The target is a DUF952 domain-containing protein from Cyanophyceae, possibly one domain of a longer chain. Its site combines short helical stretches with neighbouring strands and loops, and the binder is an antibody Fv with a heavy chain (HC) and a light chain (LC), each numbered sequentially. All structures and binding effects here are computed predictions, not measurements.

Target sequence: MQIVFHIVARKETENRKSRAYYEPSSLLTEGFIHCSYLHQVCRVANLFYQGQTDLLLMEIDKTKIGCQVIDEDLYDSGETFPHVYGKIPWYAVIAVHEFPTNEDGTFNLPSSVVAK

Starting design: VH: EVQLVESGGDLVKPGGSLKLSCAASGFTLDKYIMSWVRQTPDKRLEWVATIGAFGSLIYYPDTVKGRFTISRDNAKNTLYLQMSSLKSEDTAMYYCTRFDFRGLSRTDGIDYWGQGTSVTVSS VL: NIMMTQSPSSLAVSAGEKVTMNCKSSQSLWHMYTRKYLLAWYQQKPGQSPKLLIYWASTRASGVPDRFTGSGSGTDFTLTISSVQTEDLAVYYCHQMAYMVPLTFGGGTKLEIK

The two are predicted to dock like this:
Amino acid sequence: MQIVFHIVARKETENRKSRAYYEPSSLLTEGFIHCSYLHQVCRVANLFYQGQTDLLLMEIDKTKIGCQVIDEDLYDSGETFPHVYGKIPWYAVIAVHEFPTNEDGTFNLPSSVVAK
Amino acid sequence: EVQLVESGGDLVKPGGSLKLSCAASGFTLDKYIMSWVRQTPDKRLEWVATIGAFGSLIYYPDTVKGRFTISRDNAKNTLYLQMSSLKSEDTAMYYCTRFDFRGLSRTDGIDYWGQGTSVTVSS
Amino acid sequence: NIMMTQSPSSLAVSAGEKVTMNCKSSQSLWHMYTRKYLLAWYQQKPGQSPKLLIYWASTRASGVPDRFTGSGSGTDFTLTISSVQTEDLAVYYCHQMAYMVPLTFGGGTKLEIK
Repeated sequence: MQIVFHIVARKETENRKSRAYYEPSSLLTEGFIHCSYLHQVCRVANLFYQGQTDLLLMEIDKTKIGCQVIDEDLYDSGETFPHVYGKIPWYAVIAVHEFPTNEDGTFNLPSSVVAK
Repeated sequence: EVQLVESGGDLVKPGGSLKLSCAASGFTLDKYIMSWVRQTPDKRLEWVATIGAFGSLIYYPDTVKGRFTISRDNAKNTLYLQMSSLKSEDTAMYYCTRFDFRGLSRTDGIDYWGQGTSVTVSS
Repeated sequence: NIMMTQSPSSLAVSAGEKVTMNCKSSQSLWHMYTRKYLLAWYQQKPGQSPKLLIYWASTRASGVPDRFTGSGSGTDFTLTISSVQTEDLAVYYCHQMAYMVPLTFGGGTKLEIK
């Protein structure tokens, strides 16, 4: 089982029960869904989500996504990230973790991810 | 050298159909977000259709949804726009456009426009 | 949908004069990953297709002369031509790239040279 993670605002997950697919606004702004491998999650959060609250961390079975997933560097960051070129079926989402923000605006991996 | 060459524009009657083609050279079509953009007689630019990279999602504005279909043939490196139920307001110069989107050439813009193909819908 | 408003709709100047034209968006064009404002400017000379002039609000595309300067932030953007030349006769369009769909363009600014 190959696992990718996705940082998301809680409001983007509120229609899970009524929809077959996770279809975030990034499909309209980026053309893909930005994901991270486990070792990249906190670096992405601390670089791009610093100070943001009410976030969740989606744990996704990469093998169940169904559309093309490409490891690429489109932002000149010096490393590749898994980009999902399409909607993600909700059945591919293994778990949704709380992703709390530290008092200084930074992030650490949730204990629910580390404990596994 | 990158080129986009549109063809298939014509004079058609209202209710008619037309298929536009855009032959691409100098790059692989499949890696890029491609769109059709039209310029109406008053020189306004209007979005018509988008097909995402790697055959991902296809989008249309409400003004053409259900009447127009964007597609691509990767083996021929060609983009298409199938138009049906044509109306007088569809009269325009139709451009094939390539997005240099989010770091492929490290710009964010339509970096190549074709020469355009003219569609006139008139009785 | 992000609405784009350009002003003025047209202007006429003598060669050598400074020209400023404006573009306003209904929403911020800030992009968190690139840390840029995703606004492009296009130049369309008579009888030609549009050509990319400025991207990321202020970055000149390859081959664009230094007299063209893009500026602005948030929702308010400006294209300045410091010393207009006769070949700058064109319609100039702004375009937001914050959403790849829908694509939304300004109505254009027509520049005439006396």

At the outset, HC CDR-H2 lies against target Leu27, Leu28, Gln68, Ile70 and Tyr85, while CDR-H3 reaches Thr29, Glu30, Tyr75 and Asp76. LC CDR-L1 meets Glu30, Leu47, Phe48, Tyr49 and Tyr75, and CDR-L3 follows the stretch from Leu28 to Gly31.

What is the consequence of replacing HC Leu57 to Ala and HC Arg102 to Gly? Predicted binding is greatly reduced. Leu57 rests on target Leu27, while Arg102 forms a salt bridge with Glu30, hydrogen-bonds to the Thr29 backbone and leans on Tyr75. The variant has no reliable pose, but removing both hydrophobic bulk and a charge partner is a plausible cause.

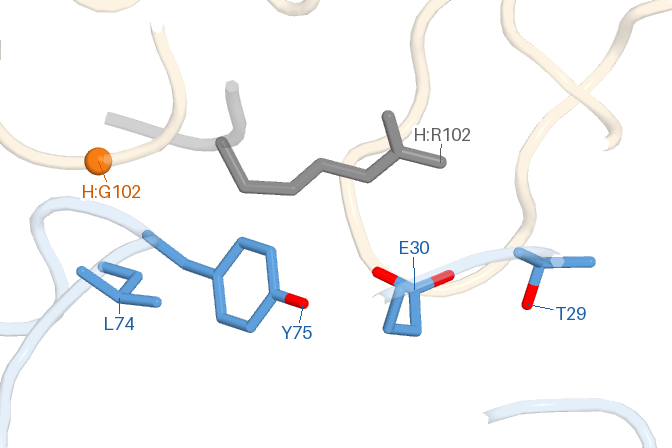
HC Arg102 to Gly is overlaid on the earlier pose near Thr29, Glu30 and Tyr75, with the old side chain gray, the new orange and target residues blue. The close-ups each come from a single predicted structure, whose polar contacts are dashed; only those that persist from model to model count as bonds in the text.

Do HC Arg102 to Trp and HC Gly103 to Ala do anything to binding? Yes, they weaken it in the prediction. Tryptophan cannot pair ionically with target Glu30, and alanine may restrict the loop where Gly103 grazes Leu74. With no dependable pose, either explanation remains open.

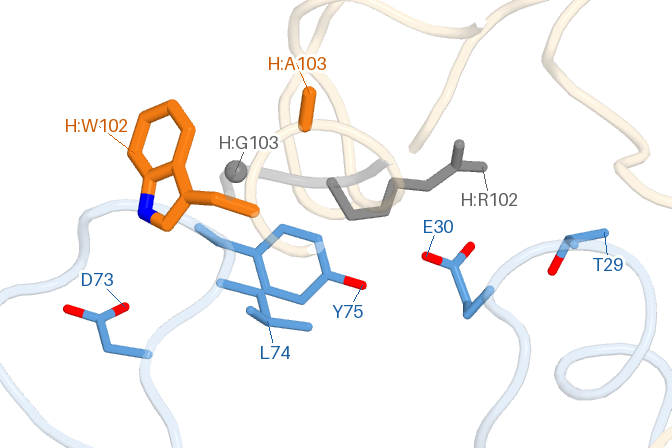
HC Arg102 to Trp and Gly103 to Ala are overlaid on the earlier pose near target Glu30, Leu74 and Tyr75.

Would HC Tyr59 to Ser and HC Phe101 to Val make this binder worse or better? Neither, by prediction. Serine gives up the contact with target Leu28, and valine only brushes Glu30, where phenylalanine covered Thr29 and Glu30. HC Leu57 also leaves Leu27, but a new hydrogen bond from HC Ser56 to the Gly31 backbone may compensate. The running best stays.

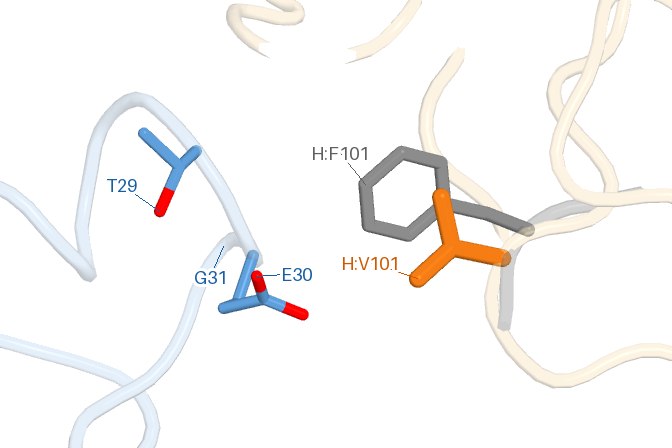
HC Phe101 to Val is shown with target Thr29, Glu30 and Gly31.

If the running best acquires HC Phe54 to Arg and HC Arg102 to Lys, which way does binding move? Sharply downward, the prediction says, and no pose is trustworthy. Phe54 lies on target Gln68, Ile70 and Tyr85, a largely nonpolar patch that probably suits a charge poorly. Lysine keeps the charge of Arg102 but lacks its flat, hydrogen-bonding guanidinium group, which may also matter.

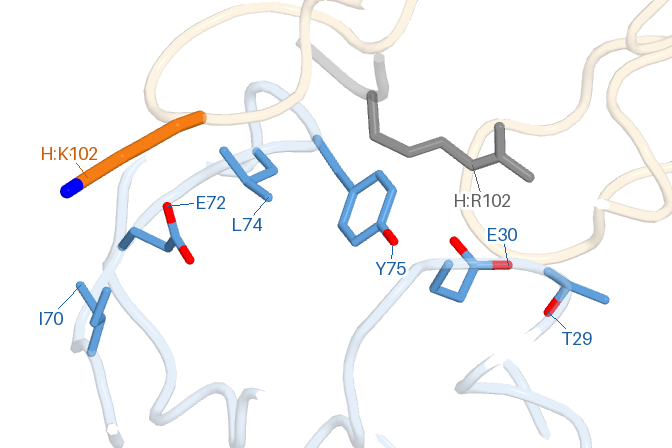
HC Arg102 to Lys is overlaid on the earlier pose near target Thr29, Glu30, Glu72 and Tyr75.

Is the variant with HC Ser56 to Ile and LC Arg35 to Ala predicted to be the better binder? No, far worse. Isoleucine adds bulk where serine meets target Tyr85, and alanine cannot make the arginine's hydrogen bond to the Leu47 backbone. The pose is too uncertain to show which matters.

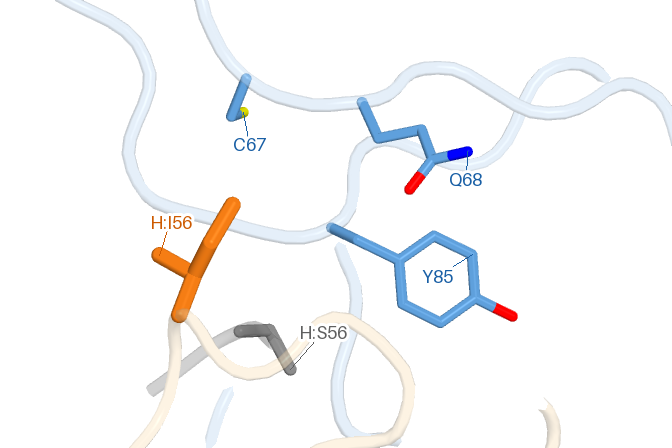
HC Ser56 to Ile is overlaid on the earlier pose near target Cys67, Gln68 and Tyr85.

What follows from HC Tyr59 to Ser with LC Tyr33 to Asp? Much reduced predicted binding, and no convincing pose. Ser59 was tolerated in another pairing, so suspicion falls on Asp33. The tyrosine sits against target Phe48 and Tyr75 and hydrogen-bonds to Tyr49, whereas aspartate would put a short, negative side chain among those rings and near Glu30.

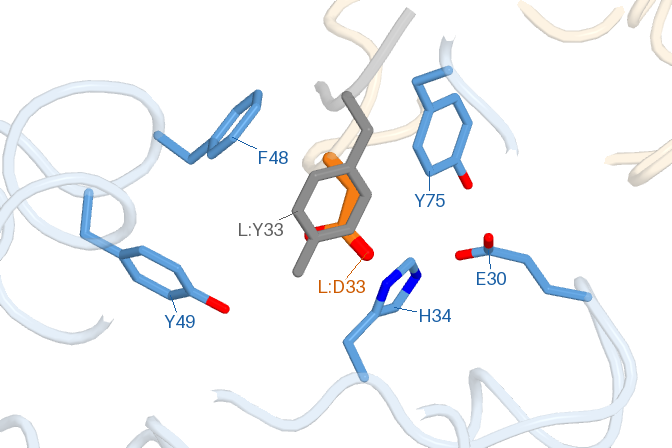
LC Tyr33 to Asp is shown with target Glu30, Phe48, Tyr49 and Tyr75.

Do HC Ser56 to Ile and LC Met100 to Tyr change binding at all? Not really; they are predicted to be neutral. Ile56 only skims target Cys67 and Tyr85. Tyr100 keeps the backbone hydrogen bond with Leu28 and trades Gly31 for Thr29 and Glu30. LC Tyr33 gains contact with Glu30 but loses its bond to Tyr49, and the HC Arg102 salt bridge disappears. Since Ile56 is tolerated here, LC Ala35 becomes the likelier cause of the earlier drop.

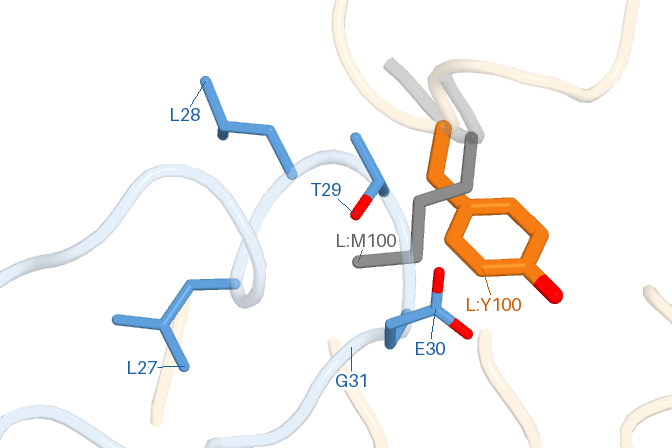
LC Met100 to Tyr is shown along target Leu27 to Gly31.

Would HC Gly103 to Ala and LC Thr34 to Asn leave the binder worse or better? Worse, as modelled, with no settled pose. Threonine rests on target Tyr75, and the more polar asparagine may suit that ring less well. Ala103 has now appeared in two weaker designs, though never alone.

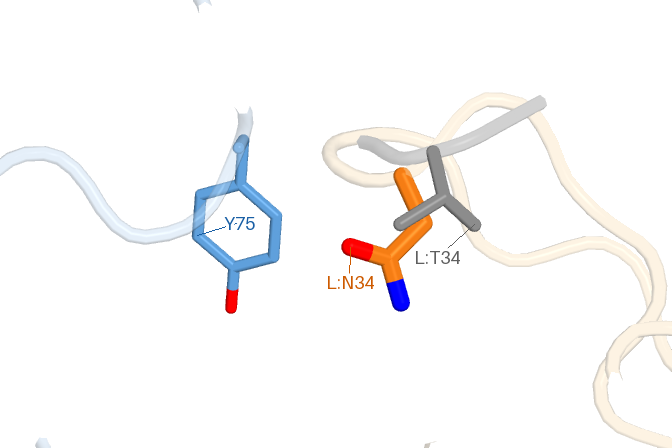
LC Thr34 to Asn is shown beside target Tyr75.

Where does binding go with HC Phe54 to Val and LC Ala98 to Asp? Far downward, by prediction. Valine is probably too short to span target Gln68, Ile70 and Tyr85, while aspartate brings a charge to a position that grazes Thr29, next to acidic Glu30. No firm pose emerges to test either idea.

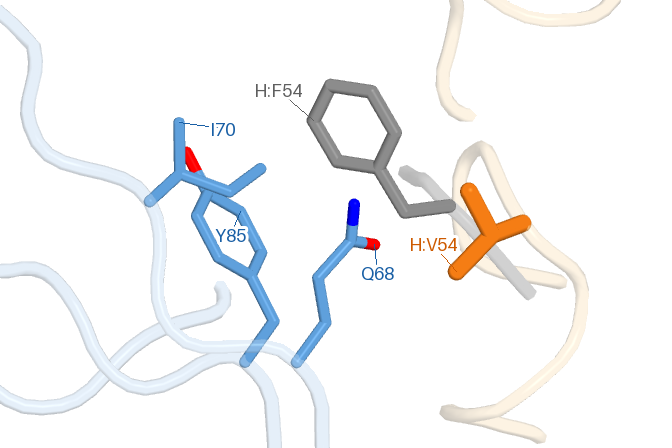
HC Phe54 to Val is shown with target Gln68, Ile70 and Tyr85.

Is a design carrying HC Phe54 to Tyr and HC Leu104 to Gly predicted to bind better? Yes, and it becomes the running best, with both replacements carried forward. Tyrosine keeps the ring on target Gln68, Ile70 and Tyr85. Leu104 only brushed Leu74, and glycine now brushes Asp76. HC Arg102 leaves Tyr75 and switches its salt bridge from Glu30 to Glu72, while LC Val101 gains a backbone hydrogen bond with Leu28. A more flexible CDR-H3 may allow this shift, but neither replacement is isolated.

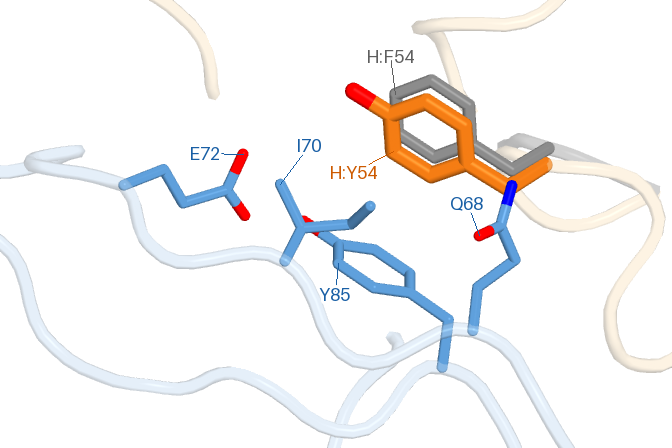
HC Phe54 to Tyr is shown with target Gln68, Ile70, Glu72 and Tyr85.

What is the consequence of HC Arg106 to Phe and LC Leu38 to Tyr? Greatly reduced binding is predicted. Arg106 lies on target Tyr75, whereas phenylalanine hardly reaches Leu74. LC position 38 has no steady target contact either way, so any effect is probably indirect. Elsewhere, HC Arg102 leaves Leu74, LC Met32 leaves Tyr49, and LC Arg35 loses its bond to Leu47.

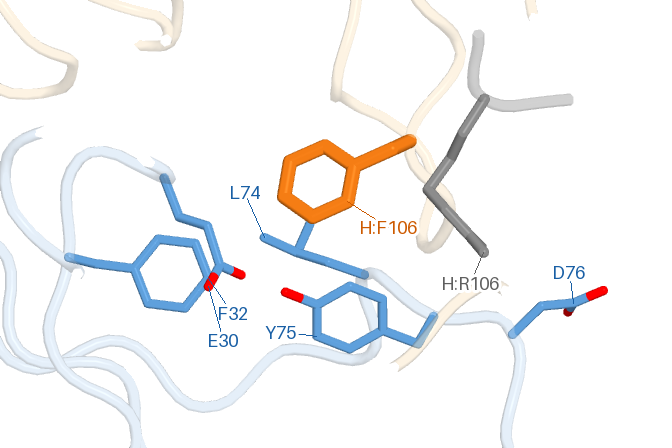
HC Arg106 to Phe is shown with target Leu74, Tyr75 and Asp76.

Do HC Arg102 to Phe and LC Tyr99 to Met affect binding? Yes, they weaken it greatly in the prediction, leaving the pose unresolved. Arg102 now pairs with target Glu72 and rests on Leu74, and phenylalanine cannot supply that charge. Methionine also removes the ring covering Leu28 and Thr29, so both replacements may contribute.

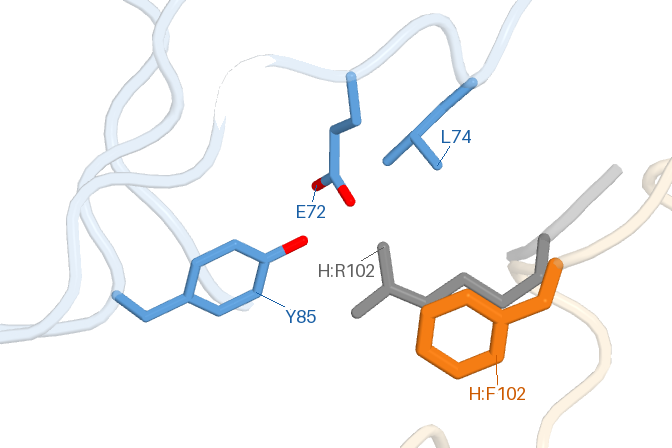
HC Arg102 to Phe is overlaid on the earlier pose near target Glu72, Leu74 and Tyr85.

Would HC Ile33 to Arg and HC Ala53 to Met make things worse or better? Neither, as computed, so they are not kept. Isoleucine grazed target Glu30 and Gly31; arginine hydrogen-bonds to the Glu30 backbone. Methionine adds Phe32 to alanine's Tyr85 contact. However, LC Met100 shifts from Glu30 to Leu28, LC Val101 loses its backbone bond, and HC Arg102 leaves Leu74, so gains and losses may cancel.

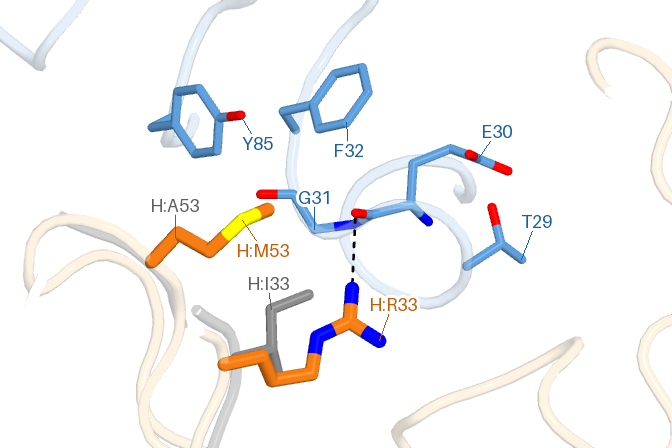
HC Ala53 to Met and Ile33 to Arg are shown with target Glu30, Gly31, Phe32 and Tyr85.

If the running best acquires HC Ser56 to Ala and LC Met100 to Ile, which way does binding move? Strongly upward, by prediction, and both join the running best. Alanine stays on target Tyr85 without a hydroxyl to accommodate. Isoleucine keeps the Leu28 backbone bond and the Thr29 contact but releases Glu30, while HC Phe101 gains Phe32. Compact nonpolar side chains may fit more neatly, though these modest contact changes do not explain so large a gain.

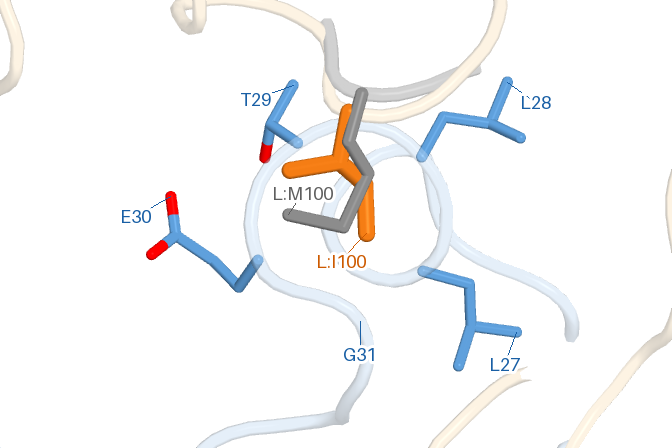
LC Met100 to Ile is shown along target Leu27 to Gly31.

Is the variant with HC Tyr59 to Met and LC Tyr33 to Gln predicted to be better? No, far worse. Methionine keeps only a glancing contact with target Leu28. Glutamine still reaches Phe48 and Tyr75 but exchanges Glu30 for His34, and HC Phe101 loses Phe32. Together with the aspartate result, this suggests that LC position 33 prefers a ring.

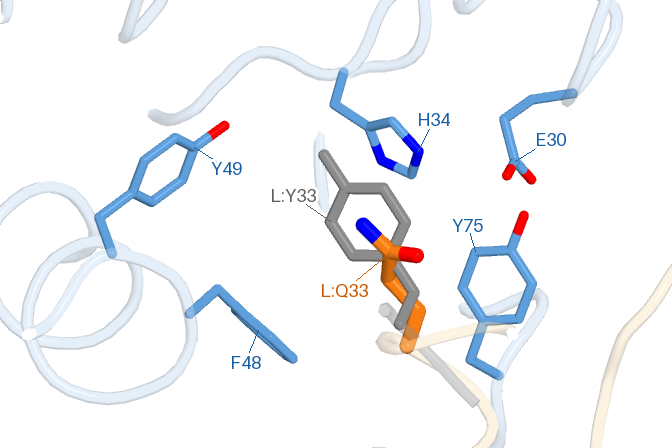
LC Tyr33 to Gln is shown with target Glu30, His34, Phe48 and Tyr75.

The best design overall therefore carries HC Phe54 to Tyr, Ser56 to Ala and Leu104 to Gly, plus LC Met100 to Ile. It is predicted to bind far better than the start, with moderate confidence in its modelled interface.

Final design: VH: EVQLVESGGDLVKPGGSLKLSCAASGFTLDKYIMSWVRQTPDKRLEWVATIGAYGALIYYPDTVKGRFTISRDNAKNTLYLQMSSLKSEDTAMYYCTRFDFRGGSRTDGIDYWGQGTSVTVSS VL: NIMMTQSPSSLAVSAGEKVTMNCKSSQSLWHMYTRKYLLAWYQQKPGQSPKLLIYWASTRASGVPDRFTGSGSGTDFTLTISSVQTEDLAVYYCHQMAYIVPLTFGGGTKLEIK

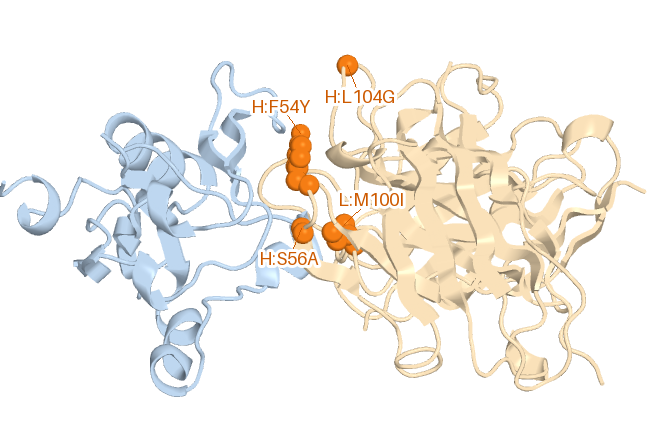
The whole final complex shows the target in pale blue and the binder in pale orange, with side chains that differ from the start as orange spheres.

So what does this target want? Because replacements came in pairs, each preference is an inference. The predictions favor an aromatic ring at HC 54 over target Gln68, Ile70 and Tyr85, with a small nonpolar neighbour at HC 56. They favor arginine at HC 102, finally paired with Glu72 and hydrogen-bonded to Tyr85, arginine at HC 106 against Leu74 and Tyr75, and glycines at HC 103 and 104. On the LC, they favor Tyr33 against Phe48 and Tyr75, supported by Thr34 and Arg35, with Tyr99 and Ile100 along Leu28 and Thr29 and the backbone bond to Leu28 intact. They discourage replacing those arginines, losing the rings at HC 54 or LC 33, and placing aspartate near target Glu30.